Client: My target is an archaeal glutamate 5-kinase, with this sequence: MTSNPKKTREELSGAKRIVVKIGTNCLTDENSKLDEKSIEKLADDLANLKENEKEVILVSSGAIGAGVGRLSLQKMPDNMESLQAASTVGQGALMRRYSENFEEYGLHVAQILLTQEDLTDPSRFQNFKNTIRILFKWGVIPIVNENDAVAVEEIRMGDNDPLSAFTASGAGADLLIMLTDVDGLHTGDPKKEKSAKPIRTVEKVTPGIEKLTEKTSGSDFGGMYTKVQAAKIATGEGIPVVVADAREVNVLKKILSGEEIGTLFLAQK

The starting binder is a nanobody: QLQLVESGGGLVQAGGSMRLSCAASRNIELYVMGWHRQAPGKQRELVAKILYDFTAYADSVKGRFTISRDNTKNTVYLQMNSLKVEDTAVYYCAAWRLDTGETYWGQGTQVTVSS

The predicted pose of the binder on its target:
């Protein structure tokens, strides 16, 4: 029952509308500067999907860190106003780099900035969905990020995992791919335990699965916990989720070909 | 087809507290859940809403009202503290689906704050 009625890896090749989320650690180096090679790789992978007639939305993180690096701040600011200001500088830098890289493929990008309030306002969310529909018609790649400048205080250091799940739901995505710095969920922390083994398929997010991901485990903001919570949201809407390592060569192509990389969270129906 | 049933309303003196409940007929984890109110002669207004861990409140109730949910019981709550006479209204539970834009409403529960 559980293996037969849910999507398998082979079925992922049929996904037409794909949301790809990229984590902060994948976009910046140790000095909080934008990692040009990582951005170029991401653009190459996404352009390949576009060339194969997929509809693609990118949910991007990294604006705060990019701003800190661009301004050469000595340390990460510890107050909300400074973090919000840094994100505005970083967002501009980030979008310029995306635009430059996609232009090599003749592709245009669109910037979409949302707050969590927008996600909970029916008319604003409908406007977002309409905008996405038109951008797809024009062949433009939407790049979604949080609008940190005007976000409410409870939104502090978002890695945009929940945003990616809500974007996938609202856009009617067939697949959500969350790219991070580890190859999916493991039985333990692979950075601390050599015996930790990858979990390739999660049929349902259970309390046991959630316990594998302590809130502060891992090296990036949000860690694997927020990715599993985002997967729970998206799979609850019938959208399968793959969490994989952004550094894997041809990661998106491999996922869509059915290779067993990362962790596949099966859609629930 | 989502059905919402409010409970917990009634009469309370100013300065008092009250907790409203909204039982949903289905899992609410994937909905924006909210409370709205309509005072006599006024338009219905948003009081509070919740999606995932995000909550938002009308300015008039910030610090006094708290929205929460229990997904295992498919129930949303509104804890109302330091109640004022102007909080008197019919309170409606609402649910909104992100992907379809469909909105569902309960029948409402009366809250009356007396001086």

How does it sit?

Consultant: The structures, and every gain or loss in binding, are computed rather than measured. Numbering is sequential along each chain; here, residues numbered 116 and above are the target's.

The nanobody covers a mostly helical surface. In CDR1, Glu29 and Leu30 lie along the target's Lys232 to Glu237 stretch. In CDR2, Lys49, Leu51 and Phe54 gather around Thr120. In CDR3, Trp96 and Leu98 meet Phe125, while Arg97 pairs with Glu237.

Client: Suppose Glu29Trp + Trp96Gly is introduced. Glu29 forms a salt bridge with the target's Lys232, and Trp96 covers Thr120, Asp121, Pro122 and Phe125. What happens to binding?

Consultant: It is predicted to weaken, and the variant has no reliable placement. Glycine removes a broad aromatic surface and Trp29 cannot pair charges, so either could contribute.

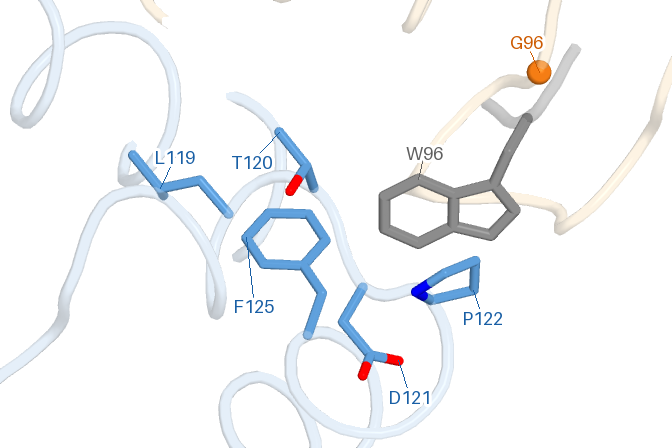
Trp96Gly beside target Thr120, Pro122 and Phe125, with the old side chain gray, the new residue orange and the target blue. Only one of the repeated predictions is pictured each time, with dashes for its possible hydrogen bonds; the discussion ignores those that don't recur across predictions.

Client: Tag Glu29Thr + Tyr52Phe as better, worse or tie. Glu29 pairs with Lys232, and Tyr52 rests against the target's Pro162, Gln229 and Ile233.

Consultant: Worse, by prediction, with the new contacts uncertain. The binder gives up a charge and a ring hydroxyl together, so their costs cannot be separated.

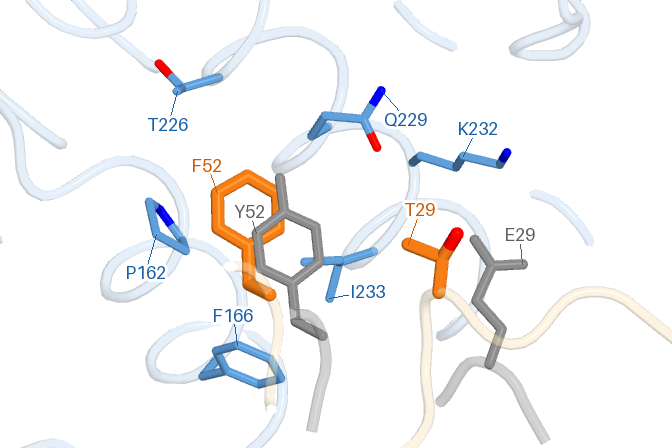
Tyr52Phe and Glu29Thr near target Pro162, Gln229, Lys232 and Ile233.

Client: I'm thinking about Leu51Ile + Thr55Val. Leu51 touches the target's Thr120 and Phe166, while Thr55 grazes Glu154. Worth it?

Consultant: Probably not; binding is predicted to fall. Both replacements roughly preserve size, and there is no dependable structure to explain the loss.

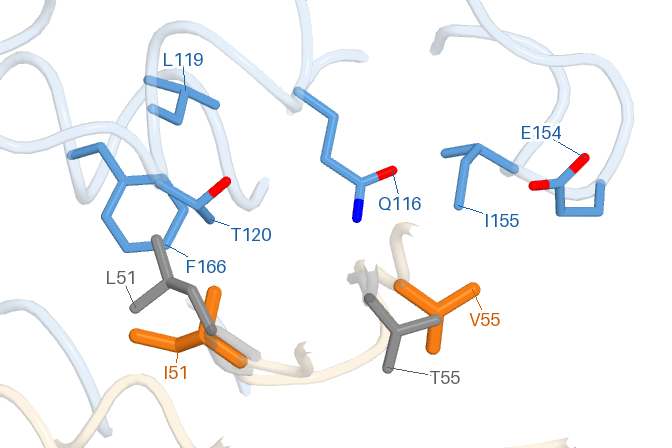
Leu51Ile and Thr55Val with target Thr120, Glu154 and Phe166.

Client: What would Glu29Val + Leu30Lys + Val32Thr do? Besides Glu29's salt bridge, Leu30 lies against the target's Ile233, Gly236 and Glu237, and Val32 against Thr120.

Consultant: Weaker binding is expected. How the variant sits is unclear, but losing a charge pair while making two nonpolar contacts more polar may be too much for CDR1.

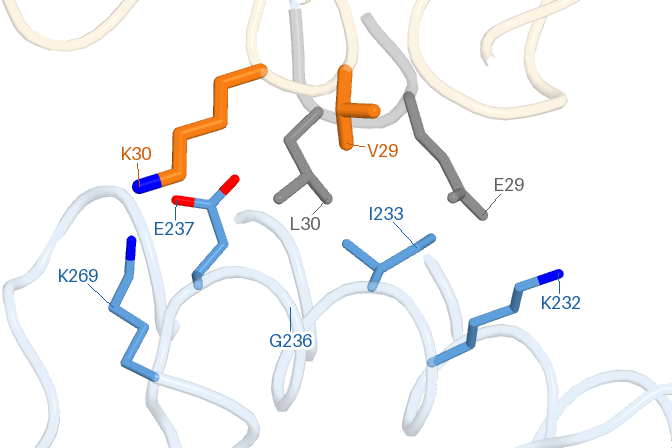
Leu30Lys and Glu29Val near target Lys232, Ile233 and Glu237.

Client: Better, worse or tie for Val32Asn + Arg97Lys? Val32 touches the target's Thr120, and Arg97 bridges to Glu237.

Consultant: Predicted worse, with no settled arrangement. Lysine keeps the charge but lacks arginine's reach and forked hydrogen-bonding tip, and asparagine may pack less well than valine.

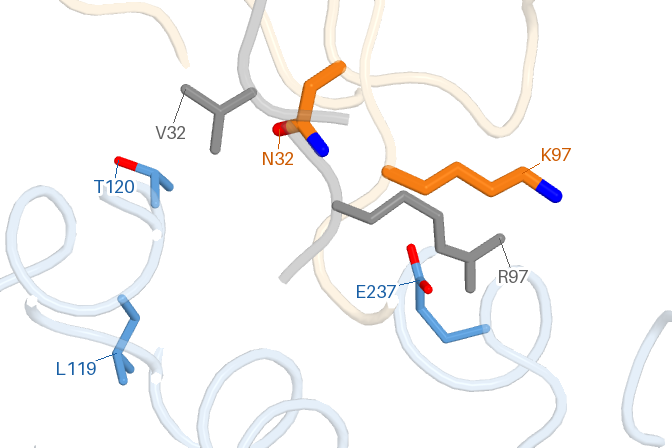
Val32Asn and Arg97Lys with target Leu119, Thr120 and Glu237.

Client: Is Val32Ile + Leu98Met worthwhile? Val32 meets Thr120, and Leu98 nestles against the target's Phe125 and Phe166.

Consultant: Probably not; modelled binding drops, and the geometry is unresolved. Both replacements stay hydrophobic, which suggests that shape matters at one or both positions.

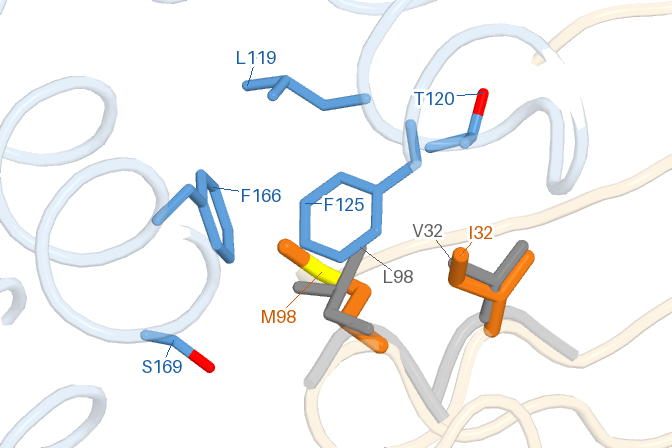
Leu98Met and Val32Ile beside target Thr120, Phe125 and Phe166.

Client: Suppose the binder takes Trp96Phe + Leu98Pro, changing both residues that lean on the target's Phe125. What happens?

Consultant: Binding is expected to weaken, with no trustworthy placement. The smaller ring may cover less of the target, and proline may constrain CDR3, but neither effect is isolated.

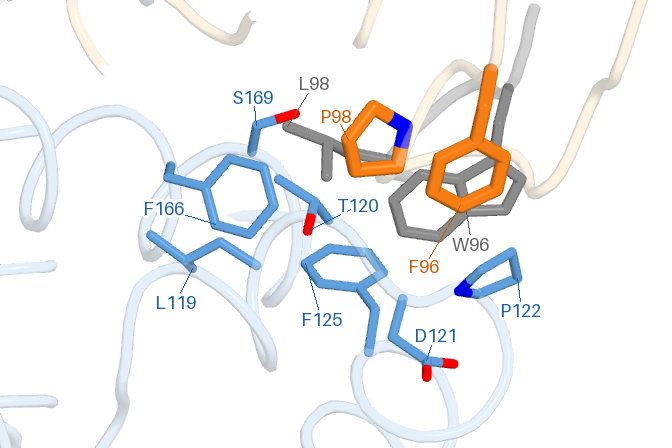
Trp96Phe and Leu98Pro near target Pro122, Phe125 and Phe166.

Client: How would you tag Lys49Arg + Trp96Ile? Lys49 hydrogen-bonds to the target's Thr120, which Trp96 also covers.

Consultant: Worse, as computed, and the contacts cannot be assigned. Arginine may be too bulky beside Thr120, or isoleucine a poor substitute for tryptophan's flat face.

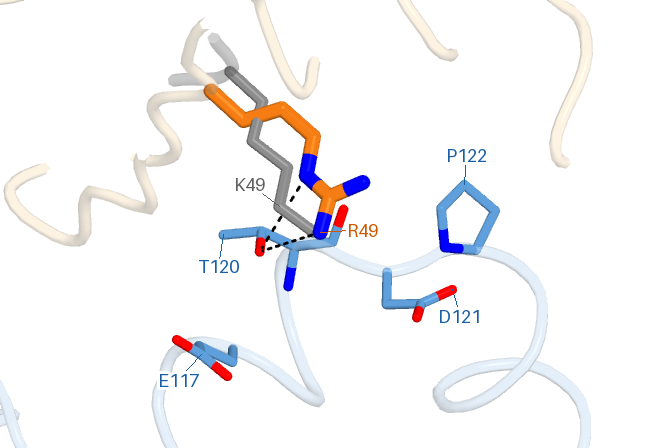
Lys49Arg with target Glu117, Thr120 and Asp121.

Client: I'm considering Thr55Pro + Leu98Thr. Thr55 skims the target's Glu154, and Leu98 contacts Phe125 and Phe166. Worth it?

Consultant: Probably, yes. A gain is predicted, and this becomes the running best. Thr98 hydrogen-bonds to the target's Leu119 backbone and touches Thr120 and Phe125, while Pro55 only brushes Gln116, Glu154 and Ile155.

The binder shifts. Phe54 leaves Glu117 and Thr120 for Pro162 and a backbone hydrogen bond with Gln116, and Trp96 trades packing against Thr120 for a bond to its backbone. The new hydrogen bonds may outweigh the lost packing.

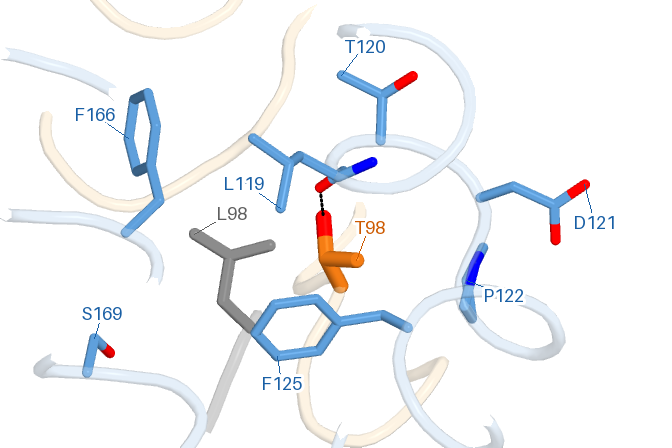
Leu98Thr among target Leu119, Thr120 and Phe125.

Client: What happens with Trp96Glu + Thr98Met on top of that? Both old residues bond to the target's backbone, and Trp96 also touches Pro122.

Consultant: Predicted binding falls sharply, and no convincing complex emerges. Methionine lacks threonine's hydroxyl, and glutamate puts an acid where a large ring sits near the target's Asp121; both are plausible costs.

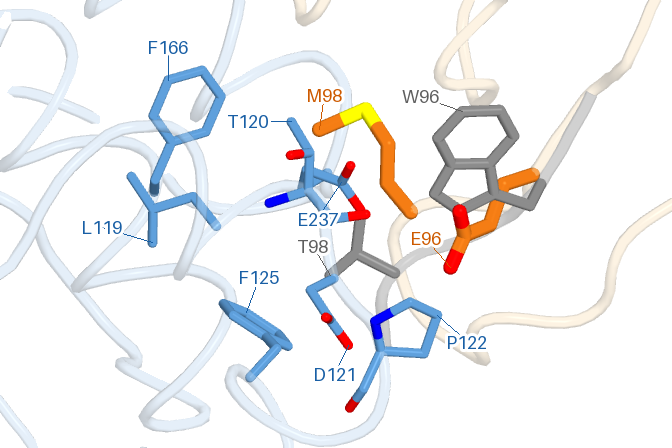
Thr98Met and Trp96Glu laid onto the earlier design's pose, near target Leu119, Asp121 and Phe125.

Client: Give Leu30Ser + Thr98Leu + Asp99Ser a tag. Leu30 now touches the target's Glu237, Thr98 bonds to Leu119, and Asp99 meets Phe125 and makes a backbone hydrogen bond with Lys129.

Consultant: Better, by a large predicted margin, so all three carry forward. Ser30 and Ser99 both hydrogen-bond to Glu237, and the restored Leu98 lies against Phe125 and Phe166. The binder shifts again: Lys49 bonds to Thr120's backbone and Trp96 settles against Thr120 and Phe125, while the recent hydrogen bonds of Phe54 and Trp96 disappear.

Asp99 lies close to Glu237 in the starting design, so offering that acid hydroxyls instead of a like charge probably helps, though no single replacement can take the credit.

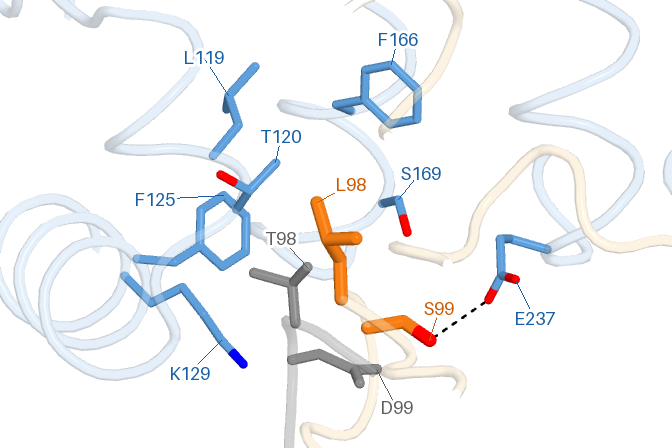
Thr98Leu and Asp99Ser with target Phe125, Phe166 and Glu237.

Client: Is Lys49His + Leu51Tyr + Phe54Gln worth making? Lys49 now bonds to the target's Thr120 and pairs with Glu117, Leu51 touches Leu119, Thr120 and Phe166, and Phe54 meets Gln116.

Consultant: Probably not; a large loss is predicted, with the placement in doubt. Shorter, mostly neutral histidine is unlikely to keep lysine's bonds, tyrosine may crowd leucine's space, and glutamine gives up an aromatic face.

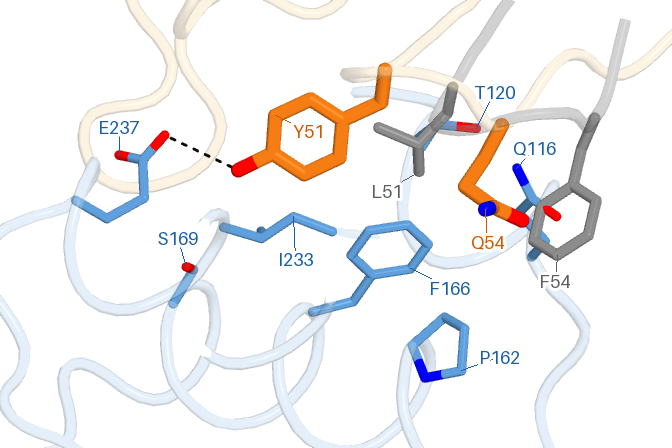
Leu51Tyr and Phe54Gln near target Gln116, Thr120 and Phe166.

Client: Suppose Glu29Gly + Leu51Ile + Asp53Ile goes in. Glu29 still pairs with the target's Lys232, Leu51 sits as before, and Asp53 has no steady partner. What follows?

Consultant: Little change in predicted binding, so the running best stays. Gly29 just grazes Ile233, Ile51 keeps Thr120 and Phe166, and Ile53 finds no lasting contact. The Lys232 salt bridge therefore looks dispensable in this setting.

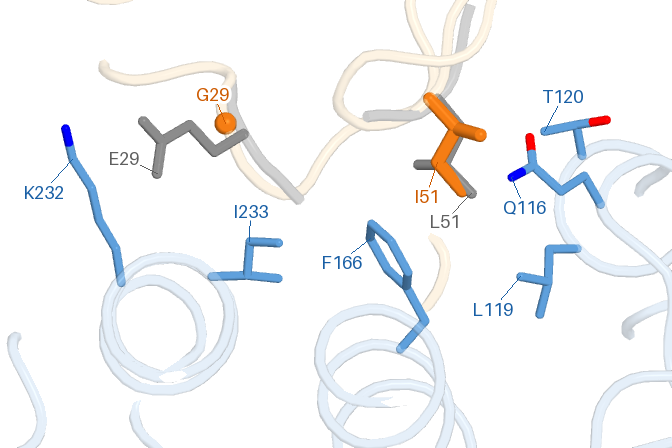
Leu51Ile and Glu29Gly beside target Thr120, Phe166, Lys232 and Ile233.

Client: Better, worse or tie for Phe54Tyr + Arg97His? Phe54 rests on the target's Gln116, and Arg97 pairs with Glu237.

Consultant: Far worse, by prediction. Tyr54 adds a backbone hydrogen bond with Gln116 and reaches Pro162 and Phe166, but His97 hardly reaches Glu237. Packing is also lost between Ser30 and Glu237, Leu51 and Leu119, and Tyr52 and Pro162. The missing salt bridge is a likely cause, although Tyr54 may also displace its neighbours.

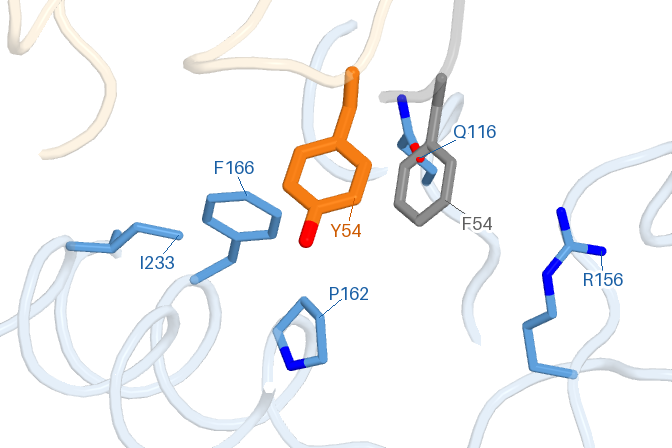
Phe54Tyr with target Gln116, Pro162 and Phe166.

Client: I'm thinking about Tyr52Phe + Leu98Pro. Tyr52 contacts the target's Pro162, Phe166 and Ile233, and Leu98 meets Phe125 and Phe166. Worth it?

Consultant: Probably not; computed binding drops steeply. Pro98 retains both phenylalanine contacts, while Phe52 keeps Pro162 and Ile233 but loses Phe166. That modest difference does not readily explain so large a fall.

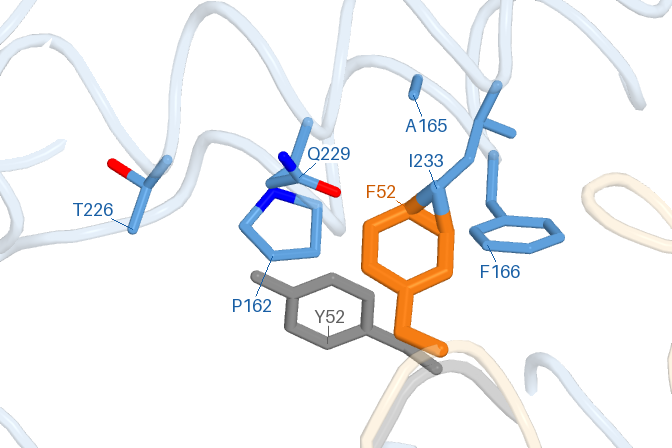
Tyr52Phe among target Pro162, Phe166 and Ile233.

Client: What would Glu29Gly + Asp53Ile + Leu98Pro do? Glu29 holds the target's Lys232, Asp53 is unengaged, and Leu98 has its two phenylalanines.

Consultant: Binding is expected to stay about level, and nothing carries forward. Gly29 brushes Ile233, and Ile53 stays free. Pro98 keeps Phe125, loses Phe166 and gains a backbone hydrogen bond with Lys129, while Trp96 picks up Asp121. Since proline is tolerated here, Tyr52Phe looks the likelier cause of the previous loss.

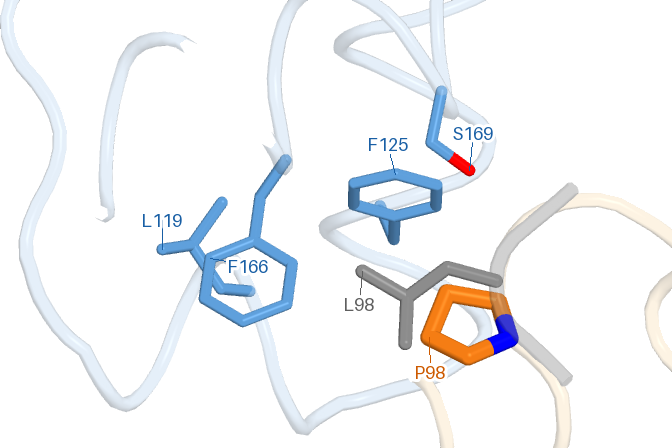
Leu98Pro near target Leu119, Phe125 and Phe166.

Client: Which tag fits Tyr31Asn + Pro55Lys? Tyr31 only skims the target's Glu237, and Pro55 now has no steady contact.

Consultant: Better, as predicted, and both replacements are kept. Neither new residue holds the target steadily, but Phe54 gains packing against Glu117 and Thr120, and Trp96 against Asp121. Direct contacts do not explain the gain; a subtle change in loop shape might.

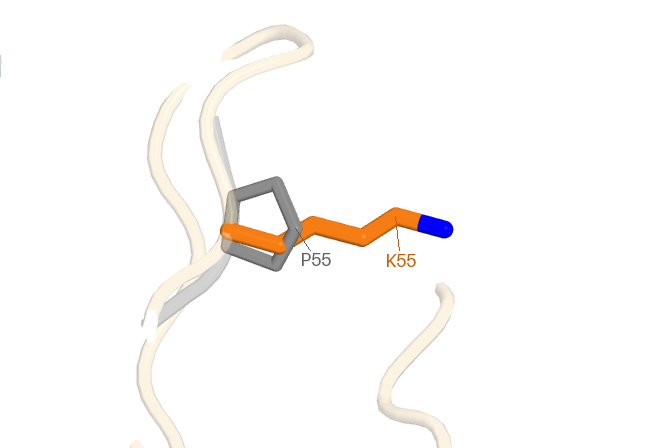
Pro55Lys, with no target residue close enough to be drawn.

Client: Which design is best overall?

Consultant: That last variant, with this sequence: QLQLVESGGGLVQAGGSMRLSCAASRNIESNVMGWHRQAPGKQRELVAKILYDFKAYADSVKGRFTISRDNTKNTVYLQMNSLKVEDTAVYYCAAWRLSTGETYWGQGTQVTVSS

It differs from the start by Leu30Ser + Tyr31Asn + Thr55Lys + Asp99Ser. Its predicted binding is far better, and its interface is modelled with confidence.

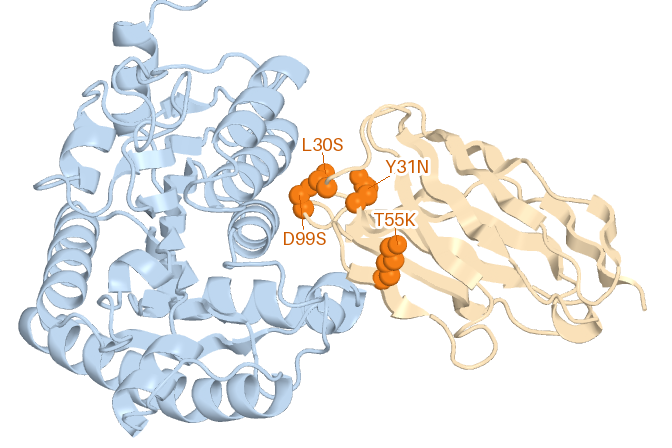
The whole final complex, target pale blue and binder pale orange, with side chains that differ from the start as orange spheres.

Client: So what does this target want from a binder?

Consultant: Around the target's Glu237, the predictions favor a positive charge and small hydrogen-bond donors: Arg97, Ser30 and Ser99. Across Thr120, Phe125 and Phe166, they favor hydrophobic packing from Val32, Leu51, Leu98 and the broad ring of Trp96. Lys49 supplies a long, charged side chain for Glu117 and Thr120, with aromatic Phe54 alongside and Tyr52 against Pro162, Phe166 and Ile233.

Binder positions 29 and 53 appear permissive, and 98 accepts threonine or proline in some combinations. The predictions argue against an acid near Glu237, shrinking Trp96, replacing Lys49 or Arg97, and removing Tyr52's hydroxyl. Every variant combines replacements, so each of these preferences remains an inference.